A minibinder against a bacterial Zn-dependent hydrolase

A valine set between a glutamate and a proline marked one loop of the target, a bacterial Zn-dependent hydrolase. The starting design was a helical minibinder of 74 residues. All structures and outcomes described here were computed by a model, and none was measured in an experiment.

Target: MEIEYHGANCFVINTKKARLVFDDNLSEVGLKTVTKNDDIVFFGAKHKQPSVETLIVIDQPGEYEISNVSVNGIAARSATDEADKTSATMYKLIIDDIRVAVVGHIYPELNDSQLEALGTVDVLLIPVGGNGYTLDPVGAQKIVKKIAPKLVIPSHYADSAVKYEVPQQTLEEALKGLALEPRDRVAKLKLKASELLNEDTQLIVLERQ

Starting binder: QRFRFSSSSLDEPVQEKLQELKYSLLGQDKSEFSPEERREIYREIMEIVEDEGLTPEEVQELYFELMRELKRRR

Computed backbone of the complex, before any changes:
């Protein structure tokens, strides 16, 4: 599989059978949307309807099986929810035997049920921009430590091309808060399950495409 | 009418510093701010209110109050 980052919290995962698009709210931050016809589209929070005819929109908790991808949507407290609310959805995906977690703009603590539902995670996609909008670097570090993924990919940090409504912390601030140095900085990340042999969490910076 | 920031926890000296920031920004004669400039404004607000015990959400709301006021005056 191949992972691309398009700014804000937007990721695209390409497989042999599908194109998976996560959190394409790019038009709201002054970027062009990347969703195409027949994409499988995921949203972790409230969103506007995609402007193109997609294969399916997954925006709620539940179990889904589509195009050889297993998806578990896990209810979660958002970064701005009160303690008893769960307005966010995290996604656990199994793609080509790779276990991917997309947590989105969540509260910086996970309960035991959520951790059990996430299970073992190979790749974690996690926002770090903070400032009351999303996970800040300290909160993101807590989540990373609890999940203990093999790879972590930060998102939603400051970028001059992204017109965030609430200013976001910089990648440099995020790296300090996560206490991780980038293993690589790449435009696209190609992965095979056989290549994920590391015991320690490693950080990859995906450059915005 | 004089604009005032709405947080009831703000001391008068802090309110005055926020007003000074507003007048400084109005004096720049700009229609919009870049993402970098907005980050600077946000950081300045955080420094001004550092000792007020505000949550990040409350600081975010002060930022939006300022940005709305600047847009109203344009």
């Amino acid at each position: 599989m191949e992972i691309e980052y398009h700014g804000a919290n937007c990721f695209v995962i390409n497989t042999k059978k599908a194109r998976l698009v996560f959190d394409d709210n790019l038009s709201e931050v002054g970027l062009k949307t990347v969703t195409k016809n027949d994409d499988i589209v995921f949203f972790g929070a409230k969103h506007k309807q995609p402007s193109v005819e997609t294969l399916i929109v997954i925006d709620q908790p539940g179990e889904y099986e589509i195009s050889n991808v297993s998806v578990n949507g896990i209810a979660a407290r958002s970064a701005t929810d009160e303690a008893d609310k769960t307005s966010a959805t995290m996604y656990k995906l199994i793609i080509d035997d790779i276990r991917v977690a997309v947590v989105g703009h969540i509260y910086p603590e996970l309960n035991d049920s959520q951790l059990e539902a996430l299970g073992t995670v190979d790749v974690l996609l996690i926002p770090v921009g903070g400032n009351g909008y999303t996970l800040d670097p300290v909160g993101a570090q807590k989540i990373v430590k609890k999940i203990a993924p093999k790879l972590v990919i930060p998102s939603h940090y400051a970028d001059s091309a992204v017109k965030y409504e609430v200013p976001q912390q910089t990648l440099e601030e995020a790296l300090k808060g996560l206490a991780l140095e980038p293993r690589d900085r790449v435009a696209k990340l190609k992965l095979k399950a056989s290549e994920l042999l590391n015991e320690d969490t490693q950080l990859i910076v995906l450059e915005r495409q | 009418q004089r604009f005032r920031f709405s947080s009831s926890s703000l001391d008068e000296p802090v309110q005055e510093k926020l007003q000074e920031l507003k007048y400084s920004l109005l004096g720049q004669d700009k229609s919009e701010f870049s993402p970098e400039e907005r980050r600077e404004i946000y950081r300045e607000i955080m420094e001004i209110v550092e000792d007020e015990g505000l949550t990040p959400e409350e600081v975010q709301e002060l930022y939006f109050e300022l940005m709305r006021e600047l847009k109203r005056r344009r």

Each variant was built on the best design so far, the current lead, and compared with it. All mutations were in the binder; residues numbered above 74 belong to the target.

1. Y42F+M46A+F64Y altered two positions in helix 2 and one in helix 3. The starting design had no reliable pose, so the old residues had no assignable partners. In this variant, the predicted interaction with the target was weakened. It too lacked a dependable placement, leaving no contacts to explain the decline, and the starting design remained the current lead.

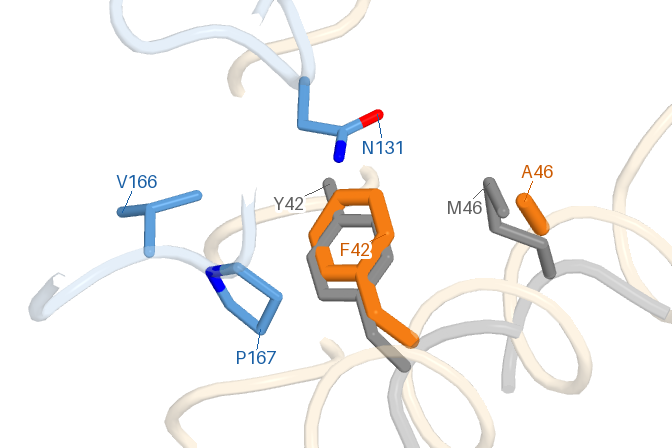
Binder mutations Y42F and M46A near target N131, V166 and P167, with old side chains in gray, new ones in orange and target residues in blue, as in all close-ups. The close-ups each come from a single predicted structure, whose polar contacts are dashed; some don't hold up in repeat predictions, and the text doesn't count them.

2. Y42T+E57D shortened a side chain in each of helices 2 and 3, again without known partners. The computed verdict was that binding worsened. The position of the binder stayed uncertain, and both mutations were dropped.

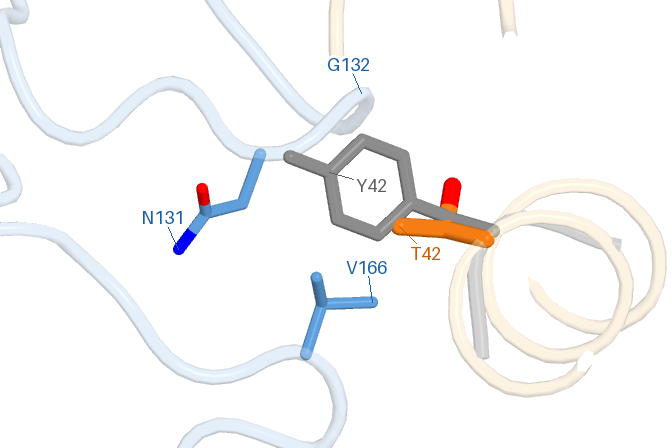
Y42T, shown in superposition, with target N131, G132 and V166.

3. P35N+R39Q+F64I replaced a proline and an arginine in helix 2 and a phenylalanine in helix 3, none with established contacts. With these mutations, affinity was expected to fall. No credible pose emerged to suggest why, and the starting design was kept.

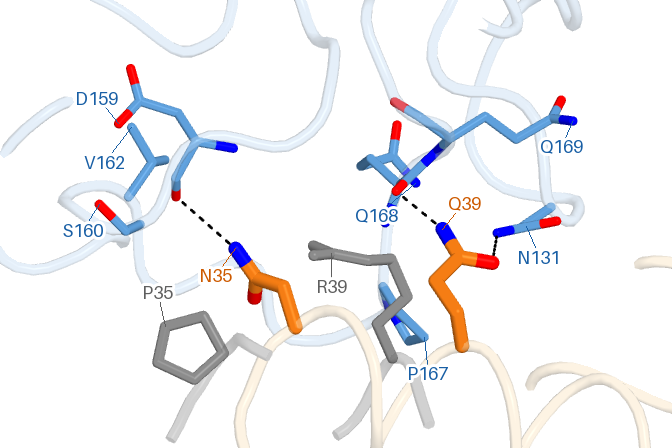
R39Q and P35N with target N131, D159, S160, V162 and P167 to Q169.

4. P35N+E57Q put a neutral amide in each of helices 2 and 3, at positions still without known partners. The modelled interaction was strengthened, and this variant became the current lead. A defined pose appeared, in which N35 hydrogen-bonded to the target backbone at S160 and V162, and Q57 to the backbone at A79 and G132. Amides can donate hydrogen bonds to loop carbonyls, whereas proline and charged glutamate side chains cannot. The pair may thus have anchored the binder at separate points, although their individual contributions were not resolved.

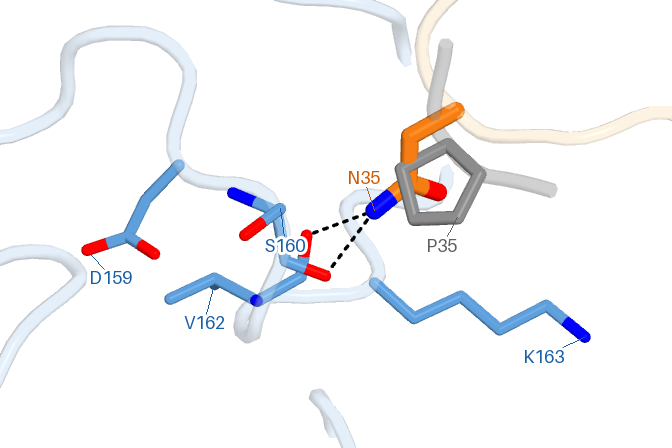
P35N with target D159, S160, V162 and K163.

5. M46D+Q57E+Q60Y changed M46, which grazed target N131, and two glutamines. Q57 bonded to the backbone of A79 and G132, while Q60 bonded to that of N131 and G132 and rested on V166. Predicted binding worsened sharply, and the variant was discarded. The pose was no longer reliable. Removing both amides and bringing carboxylates near backbone carbonyls was a plausible cause, though the bulk of tyrosine could also have mattered.

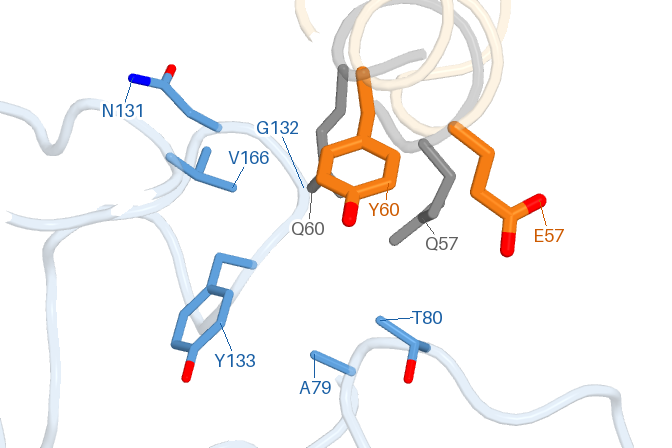
Q60Y and Q57E, shown in superposition, with target A79, T80, N131, G132, Y133 and V166.

6. Y42F+Q60A+F64I reshaped the middle of the interface. Y42 had bonded to the backbone of target N131 and lain against N131 and P167, Q60 had reached N131, G132 and V166, and F64 had covered E165 and V166. Affinity was predicted to rise, and the variant became the current lead. F42 now touched V166 as well as N131 and P167, A60 met V166, and I64 kept the partners of F64. Q57 gained packing on T80 but lost its bond to G132, and binder R39 left T170. A snugger nonpolar fit around V166 apparently outweighed the lost hydrogen bonds. Y42F and F64I had each appeared in a weaker variant, so a combination's result said little about any one member.

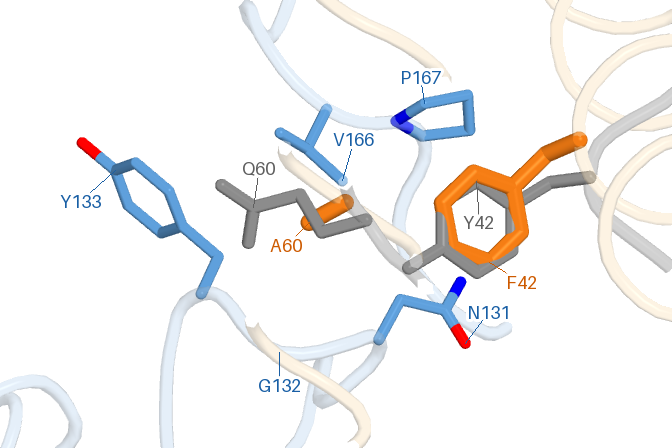
Y42F and Q60A with target N131, G132, Y133, V166 and P167.

7. V14T+F33L altered helix 1 and the loop after it, where neither residue had a lasting contact with the target. The computed interaction was essentially preserved. The replacements also stayed clear of the target, which probably explained the tolerance, and the current lead was retained.

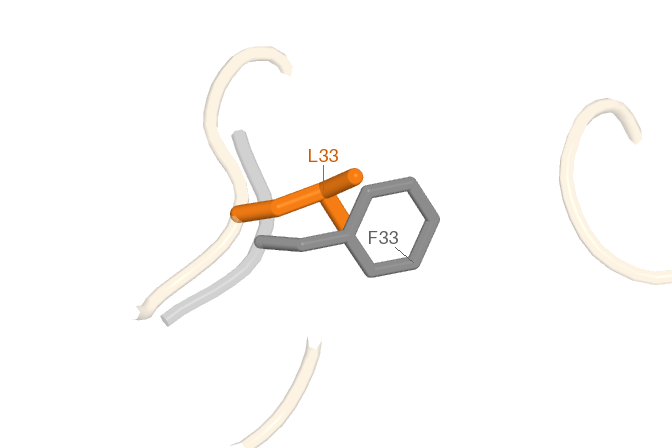
F33L, with no target residue close enough to be drawn.

8. R38M+P56Y replaced R38, which lay against target K163, and P56, which only brushed N131 and G132. The modelled verdict was much worse binding, and neither mutation was kept. M38 packed on P167 instead, Y56 gained no real contact despite its size, and N35 lost its bond to the S160 backbone. That anchor may have been disturbed, or helix 3 may have missed the rigid proline at its start.

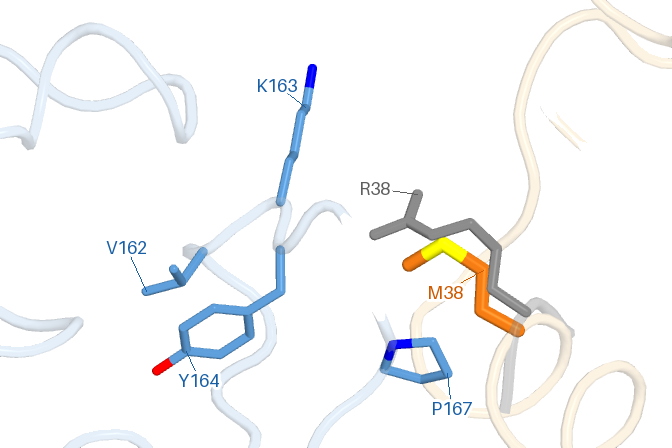
R38M with target V162, K163, Y164 and P167.

9. R38E+A60F reversed the charge next to target K163 and enlarged the alanine that touched V166. Expected affinity fell steeply, and the current lead stood. The new contacts looked attractive: E38 formed a salt bridge with K163, F60 packed on G132 and V166, and N35 bonded to K163. However, N35 again lost the S160 backbone. A large ring at position 60 may have wedged the binder out of register, though R38E could not be excluded as the cause.

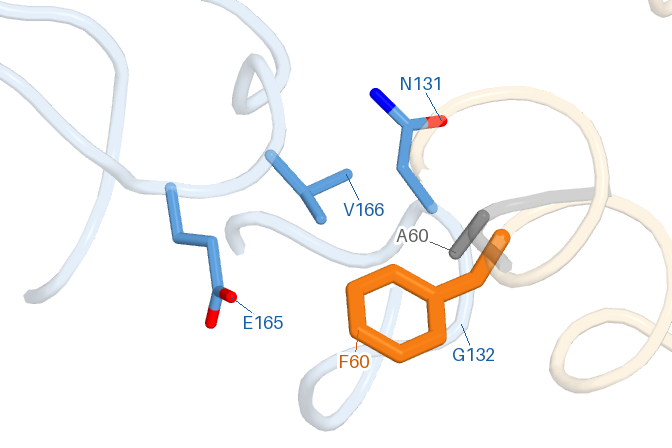
A60F with target N131, G132, E165 and V166.

10. E32P+P56Q removed the salt bridge between binder E32 and target K163, along with the proline that skimmed N131 and G132. The predicted interaction was greatly weakened, and the variant was set aside. It had no trustworthy pose. The missing charge pair, a loop constrained by the new proline, or a less rigid start to helix 3 could each have contributed.

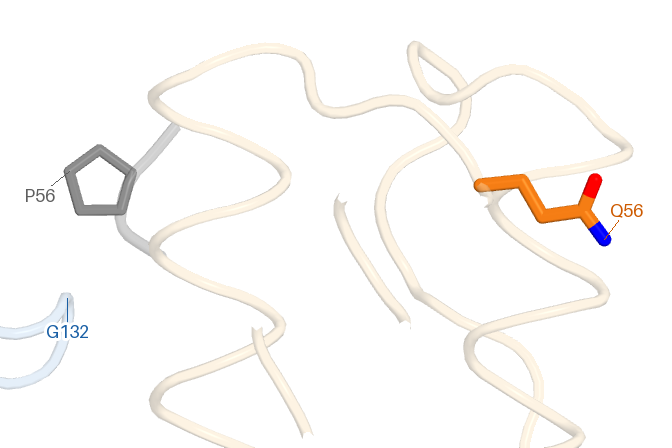
P56Q, shown in superposition, with target G132.

11. R38E+P56G+A60L changed the residues that touched target K163, the N131 and G132 pair, and V166, respectively. Computed binding worsened severely, with no convincing pose, and the current lead was unchanged. Every variant that replaced R38 or P56, or enlarged A60, had fared far worse. This suggested narrow tolerances, but none of those mutations had been tested alone.

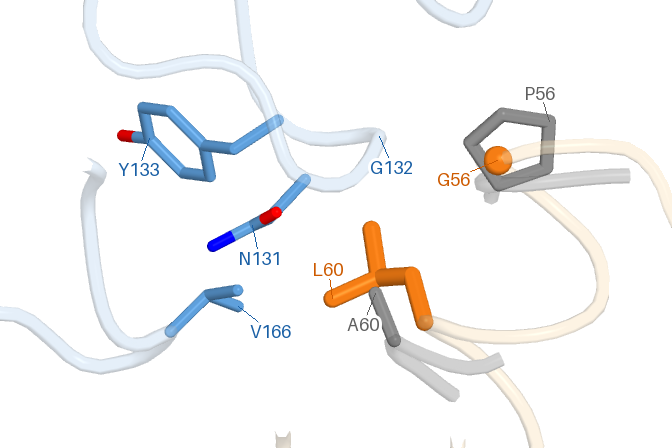
A60L and P56G with target N131, G132, Y133 and V166.

12. Y23E+F33L+I45V altered helix 1, the following loop and helix 2, all at residues without persistent target contacts. Affinity was expected to hold about steady. The new residues made no such contacts either. Binder R68 gained a salt bridge with target E165, evidently with little net benefit, and the variant was not adopted.

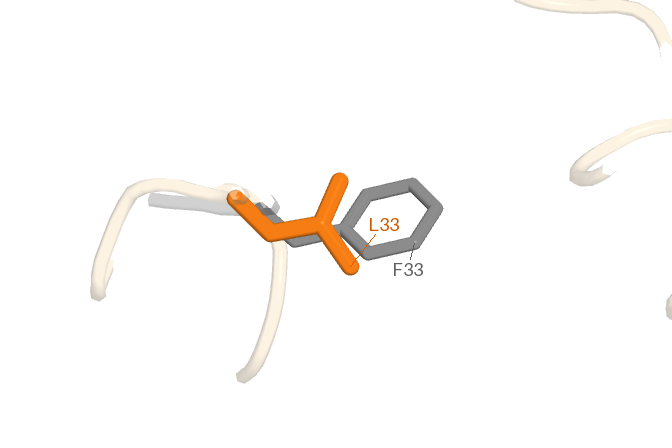
F33L, with no target residue within drawing range.

13. R39Q+Y63F+I64M changed R39, which rested on target P167, Y63, which covered V166 and P167, and I64, which met E165 and V166. The modelled interaction was largely preserved, and the current lead stayed. F63 and M64 kept the same partners, while Q39 made only glancing contact with A158, P167 and Q168. The patch seemed to need nonpolar cover more than the tyrosine hydroxyl or the exact shape of isoleucine.

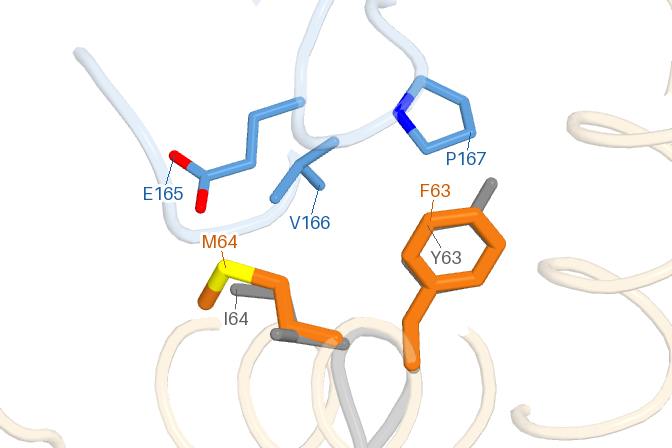
Y63F and I64M with target E165, V166 and P167.

14. V14T+R43E+E61A changed one residue in each helix, none in regular contact with the target. Predicted binding improved, and the variant became the current lead. The replacements remained outside the interface, but binder F3 now packed on T80 and R68 paired with E165, while R39 loosened from P167. Removing E61 may have eased repulsion from E165. The contacts did not settle the cause, since the same salt bridge had accompanied an unchanged result in variant 12.

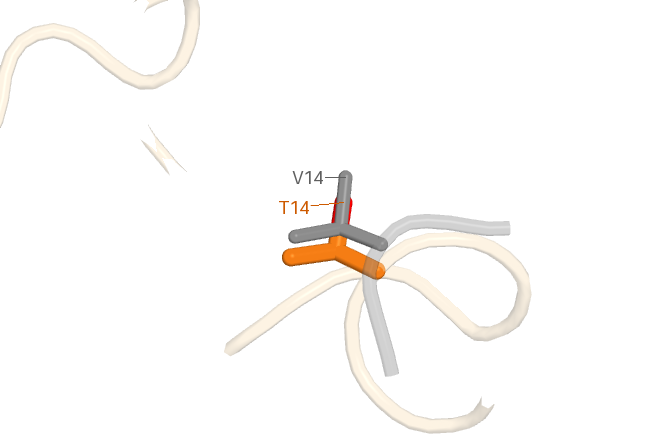
V14T, with no target residue near enough to be shown.

15. Q28R+R39Q replaced Q28 in helix 1, which had no steady partner, and R39, which by then only grazed target P167. Affinity was predicted to fall, and both mutations were dropped. R28 found no partner, Q39 hydrogen-bonded to N131, and R38 packed on P167, but N35 lost its backbone bonds to S160 and V162. The exchange was probably unfavorable, although R39Q had been tolerated in variant 13 and could not be blamed alone.

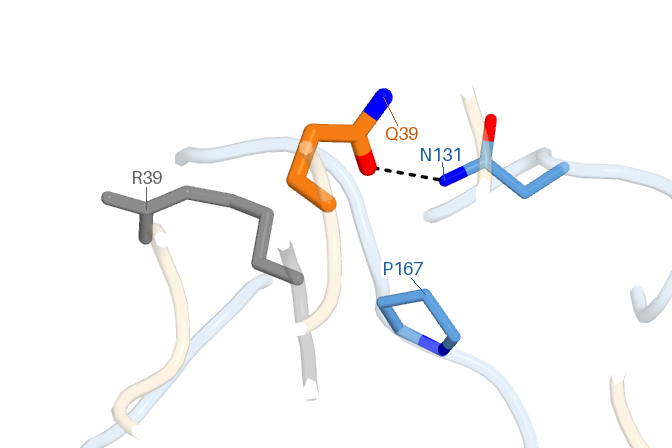
R39Q with target N131 and P167.

The best design was variant 14, which carried V14T+P35N+Y42F+R43E+E57Q+Q60A+E61A+F64I. Its predicted binding was far better than that of the start, and its interface was modelled with confidence.

Final binder: QRFRFSSSSLDEPTQEKLQELKYSLLGQDKSEFSNEERREIFEEIMEIVEDEGLTPQEVAALYIELMRELKRRR

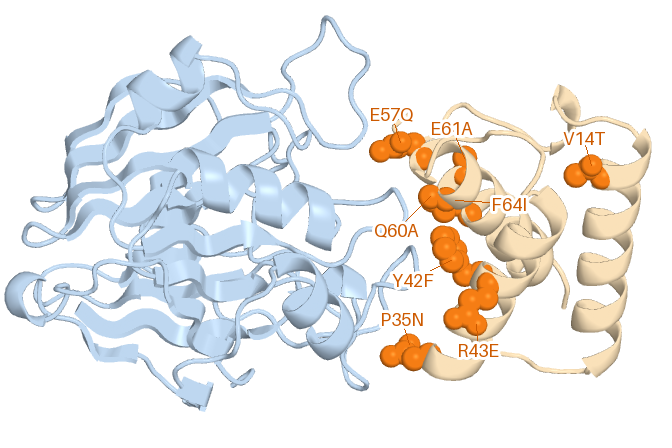
The whole final complex, with the target in pale blue, the binder in pale orange and side chains that differ from the start as orange spheres.

The predictions favored a nonpolar center flanked by amide anchors on this site of loops. Around target V166 and P167, they favored aromatic residues at binder positions 42 and 63, a small alanine at 60, and isoleucine or methionine at 64. On either side, N35 bonded to the backbone of D159, S160 and V162, and Q57 to that of A79. At the rim, binder E32, R68 and R4 paired with target K163, E165 and E82, although R4 also lay near the like charge of K85. Binder R2 and F3 packed on Y133 and T80.

With the caution that mutations were always tested in groups, the predictions argued against an acid at position 57, a large hydrophobic residue at 60, and replacement of E32, R38 or P56. They also disfavored new contacts that came at the expense of the backbone bonds made by N35.